Recognition of an HMA domain by an antibody Fv

The target was an HMA domain-containing protein from Alphaproteobacteria: MKHLLLAASLGLAPVALQADEAETRLHVTGLTCPSCSYIVGTTLKRVDTVEIAEFTEGEAEDGIYVLRYDEAVTDPEALIAAVTGVGYGAALAAGSGS

The starting binder was an antibody Fv: VH: QVQLQESGPGLVKPSETLSLTCTVSGFSISSNSLHWVRQAPGKGLEWLGVIIDGRDTIYNTPFTSRLTISVDTSKNQFSLKLSSVTAADTAVYYCARSSNFAFDHWGQGTLVTVSS VL: EIVLTQSPDFQSVTPKEKVTITCRASQSVYNLLHWYQQKPDQSPKLLIKHATKLESGIPSRFSGSGSGTDFTLTINSLEAEDAATYYCQQDDGDIVTFGQGTKLEIK

Predicted complex (target, then binder):
Amino acid sequence: MKHLLLAASLGLAPVALQADEAETRLHVTGLTCPSCSYIVGTTLKRVDTVEIAEFTEGEAEDGIYVLRYDEAVTDPEALIAAVTGVGYGAALAAGSGS
Amino acid sequence: QVQLQESGPGLVKPSETLSLTCTVSGFSISSNSLHWVRQAPGKGLEWLGVIIDGRDTIYNTPFTSRLTISVDTSKNQFSLKLSSVTAADTAVYYCARSSNFAFDHWGQGTLVTVSS
Amino acid sequence: EIVLTQSPDFQSVTPKEKVTITCRASQSVYNLLHWYQQKPDQSPKLLIKHATKLESGIPSRFSGSGSGTDFTLTINSLEAEDAATYYCQQDDGDIVTFGQGTKLEIK
């Protein structure tokens, strides 16, 4: 009984709860204009603690934002809501560390 | 053809307002991020600010109290006003367009001298 | 504010040699770093975006590498027309900053 509690503790401790910073890859769509990626970028930067680690433009008016943030302050749902709130599509992409 | 061209007075008196216009062609201001960058003689590049889709502005920290960037979409122009200028504001002023966070098109630049 | 520090400030170089210019950021800019060439009395010209992506029309002797805080622009087999000042620049959708510049002159 007590060993199961210790194992559960150890299994949870080293993962994301030990780090202040999390990383999420966000697939953004609707980047139909030269300023579109910039609008999304400034919007994401207004979310508290968020940094843009990477931007990779796609071939279909889309792109991947790699975002770092304090997971105690924000989460992937807040990032998606920020982007969709300014009129772009957003979804978690493969390789998201969350 | 994407083009940007600065225009305005080449000489401005200290304490007055520096006013420049960038005329753009080949694209719409309402779907672009447009910047002002300056370069003092013999010095490096200094970013002043951006206007995004003719609406939202971000100004570099030292200029927040003196700088205004605005647009006239009917003329395909955006403008810079820098108040209370000193000799330190003597520079070549560039307008530029960014795409995917990099400045892919620049105007030719215009020299503005601040002198009595 | 993110400070970009280039090295060296100035370099006198011989044609056909390999030239390396560095840019160090005061905090991580990840891959959102860009390189420009400015020839005397001309506007800056974009060479490399996103640390490593060569801009269309730029000769393949130019390349970029690095991520995070340490970045390098390399000119393989320098040509006389490469005499210019080179700038790094970061933009993550907030305040834009430039390095102080690296001037290359031909011996």

The site comprised a helix running from S35 to R46, neighbouring strands bearing E51 to E57, Y65 and R68, and loop residues including C33, P34 and Y88. Initially the heavy chain lay mainly along the helix and the light chain mainly against the strands. Binder residues carry the prefix H: (heavy) or L: (light) and are numbered sequentially along each chain; target residues have no prefix. All structures and outcomes here were predicted by computation, and none was measured. Each mutant was made from the incumbent, the best design up to that point.

The first mutant combined H:S31->R, H:S98->I and H:S99->Q, and scored above the starting design. In CDR-H1, H:S31 had touched C33 and bonded through its backbone to S35; the longer arginine instead hydrogen-bonded to Y88. In CDR-H3, both serines had only grazed the target, whereas H:I98 lay against Y38 and bonded through its backbone to S35, and H:Q99 rested on P34. Nearby, H:N32 gained hydrogen bonds to S35 as H:D53 lost its own. Larger side chains probably filled the interface better, though no one change could be credited. All three were carried forward.

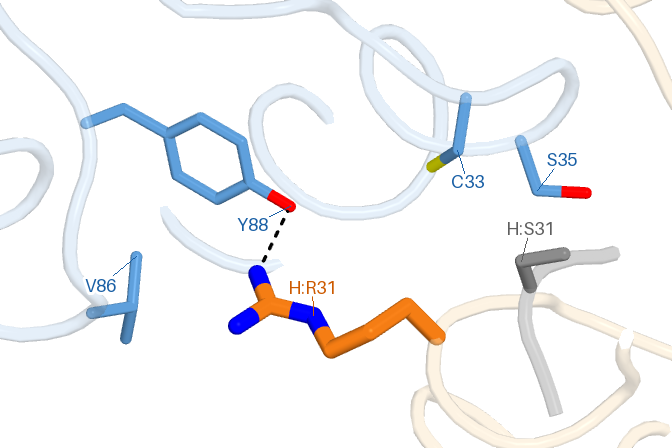
H:S31->R near C33, S35 and Y88, with the old side chain gray, the new one orange and target residues blue. Here and below, any dashes link polar atoms that lie close in one sampled model; the text goes by what most predictions agree on, which may be fewer bonds.

L:Y30->I scored far below the incumbent. This CDR-L1 tyrosine had hydrogen-bonded to E51 and spread across E51, I52, A53 and R68. A short, branched side chain presumably could do neither job, but the mutant gave no reliable model of the complex to inspect.

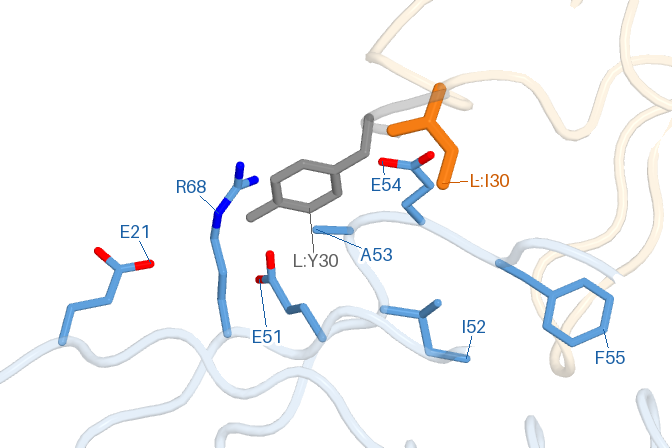
L:Y30->I beside E51, I52, A53 and R68.

Together, H:R97->V, L:L32->F and L:D92->W scored below the incumbent. Valine loosened the CDR-H3 contact with P34, while phenylalanine in CDR-L1 extended the leucine's contact with I52 to E54 and F55. In CDR-L3, tryptophan replaced a salt bridge to K45 with backbone-mediated hydrogen bonds to K45 and I52. The lost charge pair or the looser fit at P34 may have outweighed the gains.

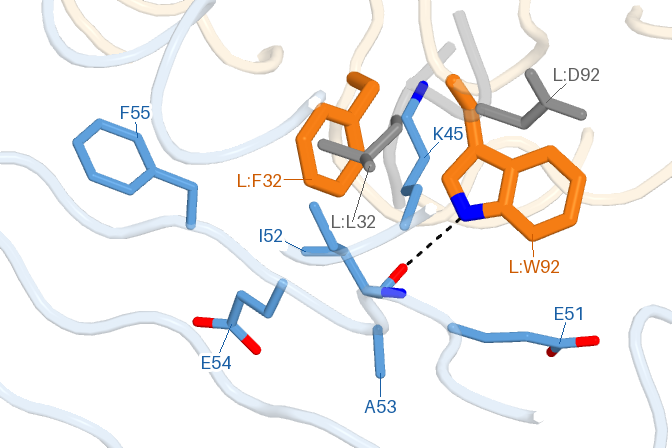
L:L32->F and L:D92->W near K45, I52, E54 and F55.

With L:Y30->W, the design scored below the incumbent. Tryptophan still covered A53 and R68, but gave up I52 and the hydrogen bond to E51. An aromatic face seemed to preserve part of the tyrosine's role, which would explain why it cost less than isoleucine.

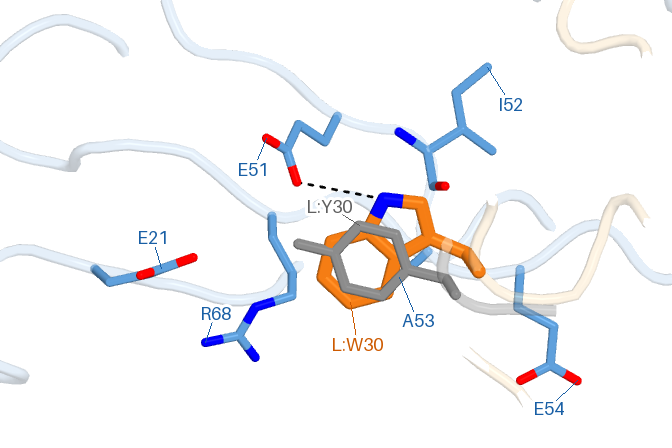
L:Y30->W beside E51, I52, A53 and R68.

The H:Q99->F mutant scored far below the incumbent. Glutamine had rested on P34, and with phenylalanine the binder could not be placed with confidence. A rigid ring may have been too bulky for a position that had accepted serine and flexible glutamine.

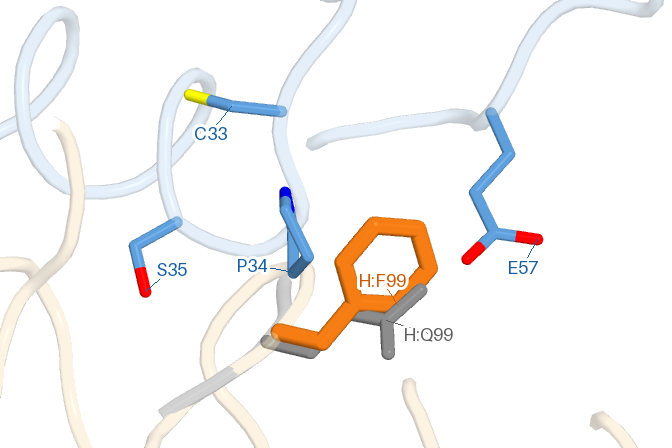
H:Q99->F near C33, P34, S35 and E57.

A mutant carrying H:R31->S, H:G54->S and L:I95->S scored below the incumbent. H:S31 returned to C33 and forfeited the hydrogen bond to Y88; the other two positions had no lasting target contact before or after. The bond from H:N32 to the S35 backbone and the salt bridge from L:D92 to K45 also disappeared. Loss of the arginine was the most direct explanation, though indirect effects remained possible.

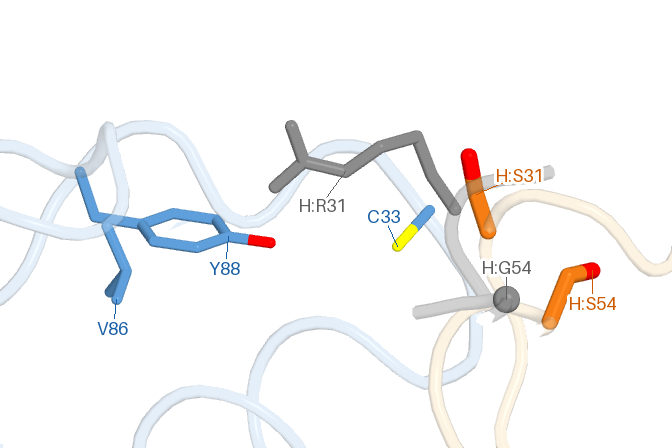
H:R31->S and H:G54->S, shown with C33, V86 and Y88.

Combining H:R31->S with H:D56->S and L:T52->S gave a mutant that scored far below the incumbent. No dependable bound arrangement emerged. L:T52 had made no steady contact, but H:R31 had bonded to Y88, and H:D56 in CDR-H2 had formed a salt bridge with R46. Removing both polar anchors plausibly accounted for the larger fall.

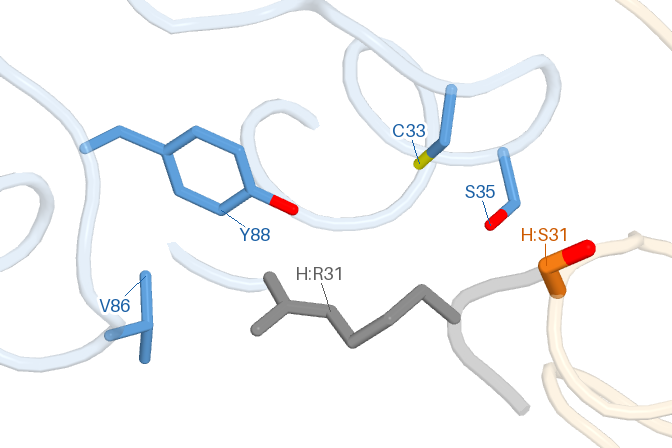
H:R31->S near C33, S35, V86 and Y88.

H:R97->F scored about level with the incumbent and was not kept. Phenylalanine leaned on P34 as arginine had, and H:F27 joined it there, while H:F101 lost contact with Y38. Proline offers a nonpolar ring, so the position appeared to use side-chain bulk more than charge.

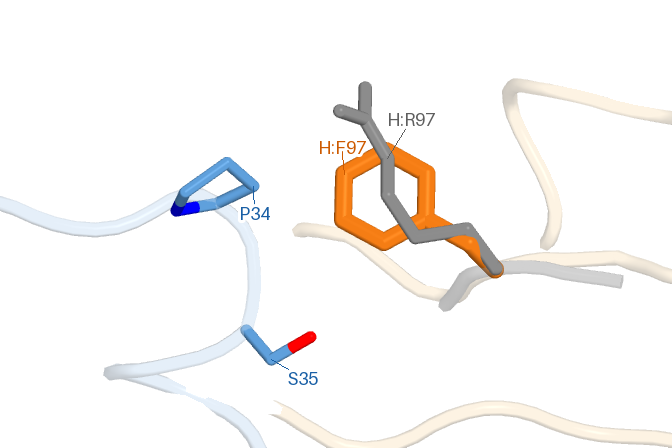
H:R97->F beside P34 and S35.

The changes H:R31->I, H:I58->D and L:Y30->F jointly scored below the incumbent. H:I31 exchanged Y88 for C33 and a backbone bond to S35, and H:D58 lost the isoleucine's glancing contact with R46. L:F30 retained I52, A53 and R68 but, lacking a hydroxyl, made no bond to E51. The lost bonds to Y88 and E51 could each have contributed.

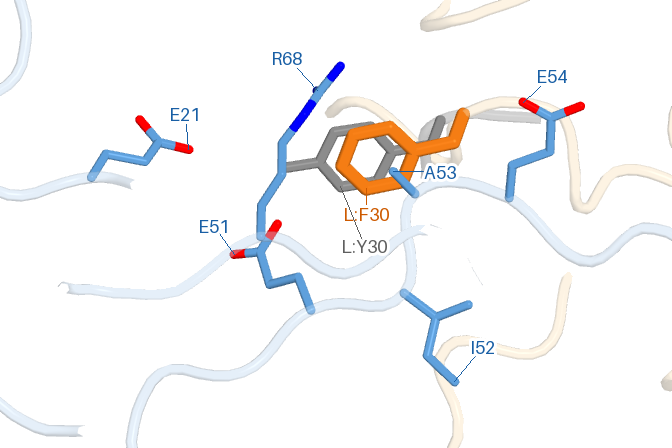
L:Y30->F beside E51, I52, A53 and R68.

L:L32->F alone scored above the incumbent. Where leucine had reached only I52, the ring lay along I52, A53, E54 and F55, suggesting that a broad, flat side chain suited this strand. The change was carried forward. Its earlier showing in combination was therefore probably due to one or both of its companions, H:R97->V and L:D92->W.

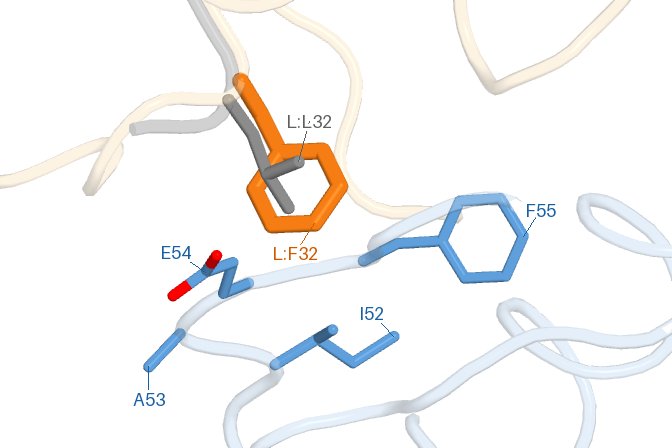
L:L32->F against I52, A53, E54 and F55.

The mutant with H:R31->M, H:S33->I and H:I52->Y scored far below the incumbent. Methionine lost Y88 and only brushed C33 and S35. On the helix, H:I33 added contact with S35 and I39, while H:Y52 gave up I39 and hydrogen-bonded to Y38. Neighbouring H:N32 and H:D53 lost contacts with S35 and I39, respectively, so crowding at the helix may have compounded the loss of arginine.

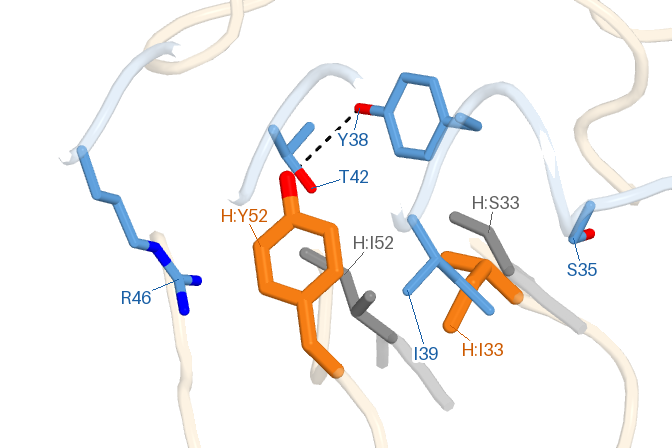
H:I52->Y and H:S33->I near S35, Y38, I39 and T42.

On its own, H:R31->V scored far below the incumbent. Arginine had both bonded to Y88 and lain against it; valine settled by C33, with a backbone bond to S35. This isolated the position, and implied that contact with C33 and S35 was a poor substitute for a long hydrogen-bond donor reaching Y88.

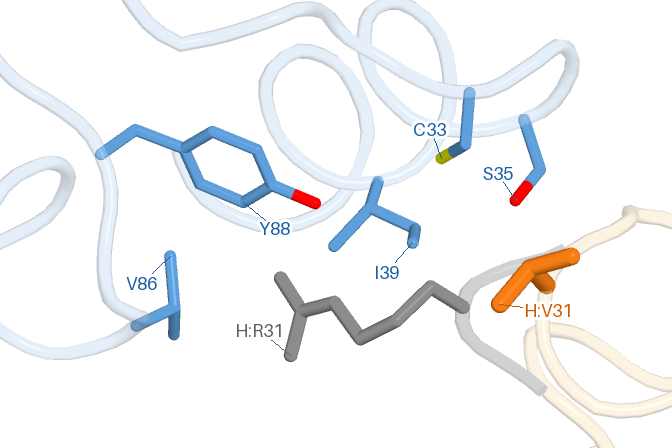
H:R31->V near C33, S35 and Y88.

Next door, H:N32->R scored far below the incumbent. Asparagine had hydrogen-bonded to both the side chain and backbone of S35, whereas arginine simply rested against P34. The lost bonds, the extra length or the new charge might have been responsible.

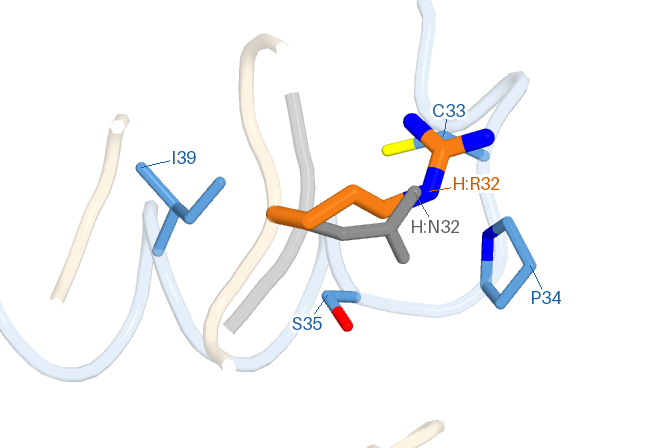
H:N32->R near P34, S35 and I39.

With H:D53->N, H:D56->Y and L:V96->I, the design scored far below the incumbent. The original residues had, respectively, touched I39, paired with R46 and grazed Y38. The mutant's placement was too uncertain to read new contacts, but removing two acidic groups from CDR-H2 probably spoiled its match to the positively charged R46.

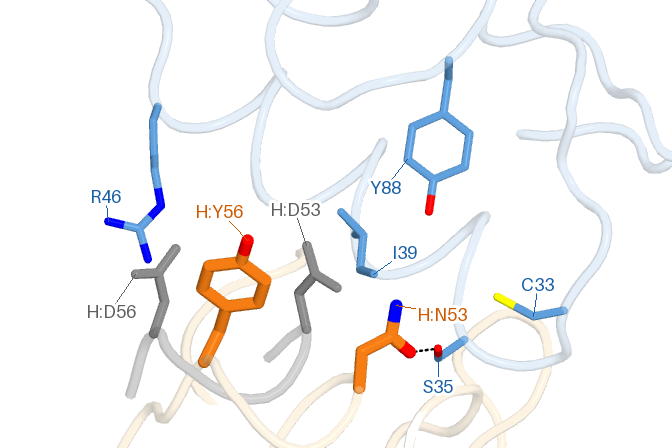
H:D53->N and H:D56->Y, shown with S35, I39 and R46.

H:S33->A scored above the incumbent and was carried forward. Alanine kept the serine's backbone bond to S35 and its contact with Y38, so the contacts did not explain the gain. A small nonpolar group may simply have sat more comfortably than a hydroxyl beside the tyrosine ring.

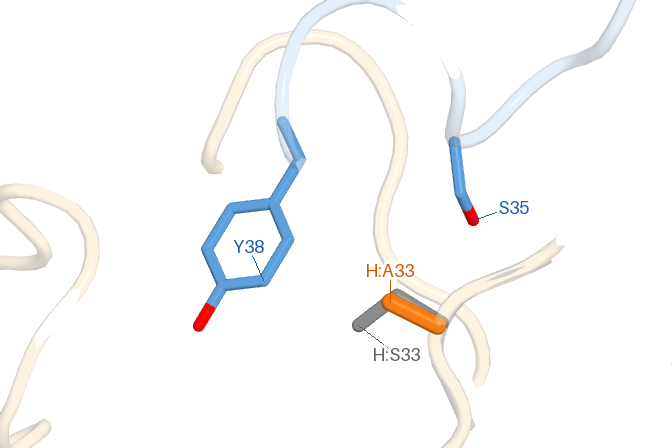
H:S33->A beside S35 and Y38.

The combination of H:R31->S, H:A33->S and H:D53->E scored far below the incumbent. H:S31 traded Y88 for a backbone bond to S35, H:S33 only skimmed S35 and Y38, and H:N32 lost part of its hold on S35. Glutamate still met I39 as aspartate had, which pointed toward the two CDR-H1 reversions as the likelier cause.

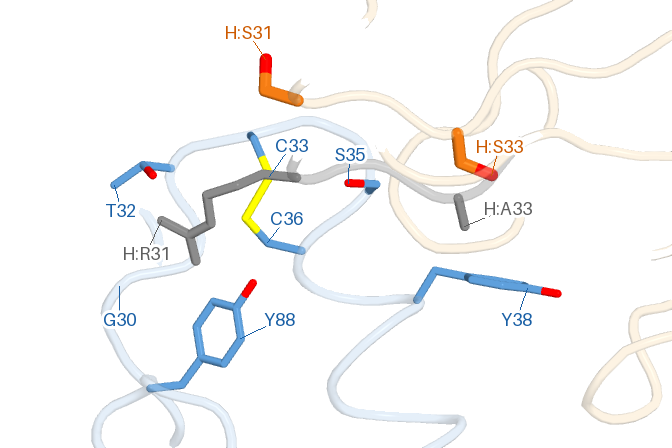
H:R31->S and H:A33->S near C33, S35, Y38 and Y88.

H:N32->I scored about the same as the incumbent, which was retained. Isoleucine surrendered the hydrogen bonds to S35 and made only faint contact with S35 and I39, while H:R31 gained a possibly compensating bond to the V86 backbone. The asparagine's bonds thus seemed dispensable, leaving size or charge as the better explanation for the result with H:N32->R.

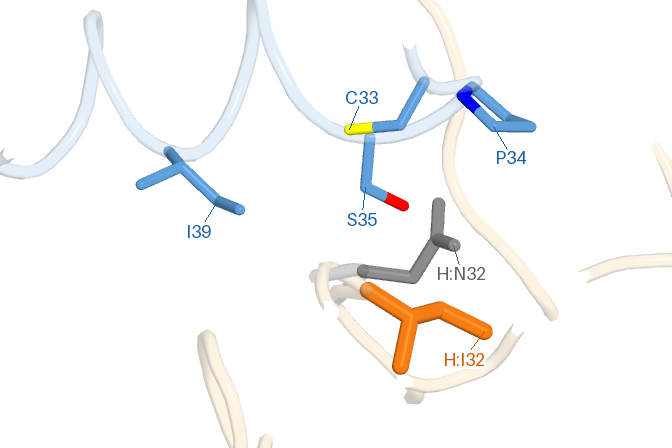
H:N32->I near P34, S35 and I39.

The L:F32->Q mutant scored far below the incumbent. The ring had covered I52, E54 and F55, but glutamine scarcely met the strand, and added contacts from H:N100 and H:F101 did not make up the difference. Taken with leucine, this suggested a preference for nonpolar surface, ideally a broad one.

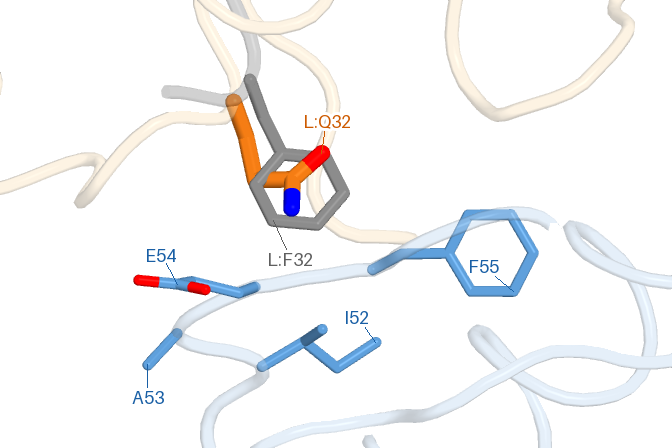
L:F32->Q against I52, A53, E54 and F55.

The best design overall carried H:S31->R, H:S33->A, H:S98->I, H:S99->Q and L:L32->F. It scored far above the starting design, and its interface was predicted with moderate confidence.

Its sequence was: VH: QVQLQESGPGLVKPSETLSLTCTVSGFSISRNALHWVRQAPGKGLEWLGVIIDGRDTIYNTPFTSRLTISVDTSKNQFSLKLSSVTAADTAVYYCARIQNFAFDHWGQGTLVTVSS VL: EIVLTQSPDFQSVTPKEKVTITCRASQSVYNFLHWYQQKPDQSPKLLIKHATKLESGIPSRFSGSGSGTDFTLTINSLEAEDAATYYCQQDDGDIVTFGQGTKLEIK

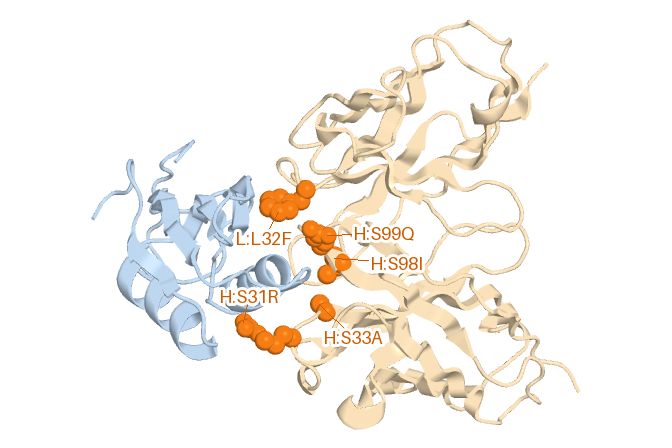
The whole final complex, with the target pale blue, the binder pale orange and side chains that differ from the start as orange spheres.

The predictions favored a binder that engaged the loops, helix and strands together. Single changes gave the clearest support to arginine at H:31 reaching Y88, a small nonpolar alanine at H:33 beside Y38, tyrosine at L:30 offering both a ring and a hydrogen bond to E51, and phenylalanine at L:32 lying along I52 to F55. In CDR-H3, H:I98 on Y38 and H:Q99 on P34 were favored as part of a group, while H:N100 and H:F101 bridged helix and strand in the model but were never varied. Acidic residues at H:56 and L:92, facing R46 and K45, appeared worth keeping, although they were changed only in combination. Phenylalanine at H:97 and isoleucine at H:32 were tolerated without gain. The predictions disfavored shorter side chains at H:31, arginine at H:32, phenylalanine at H:99, replacement of L:Y30, especially by isoleucine, and polar glutamine at L:32; less certainly, they also disfavored added bulk against the helix at H:33 and H:52.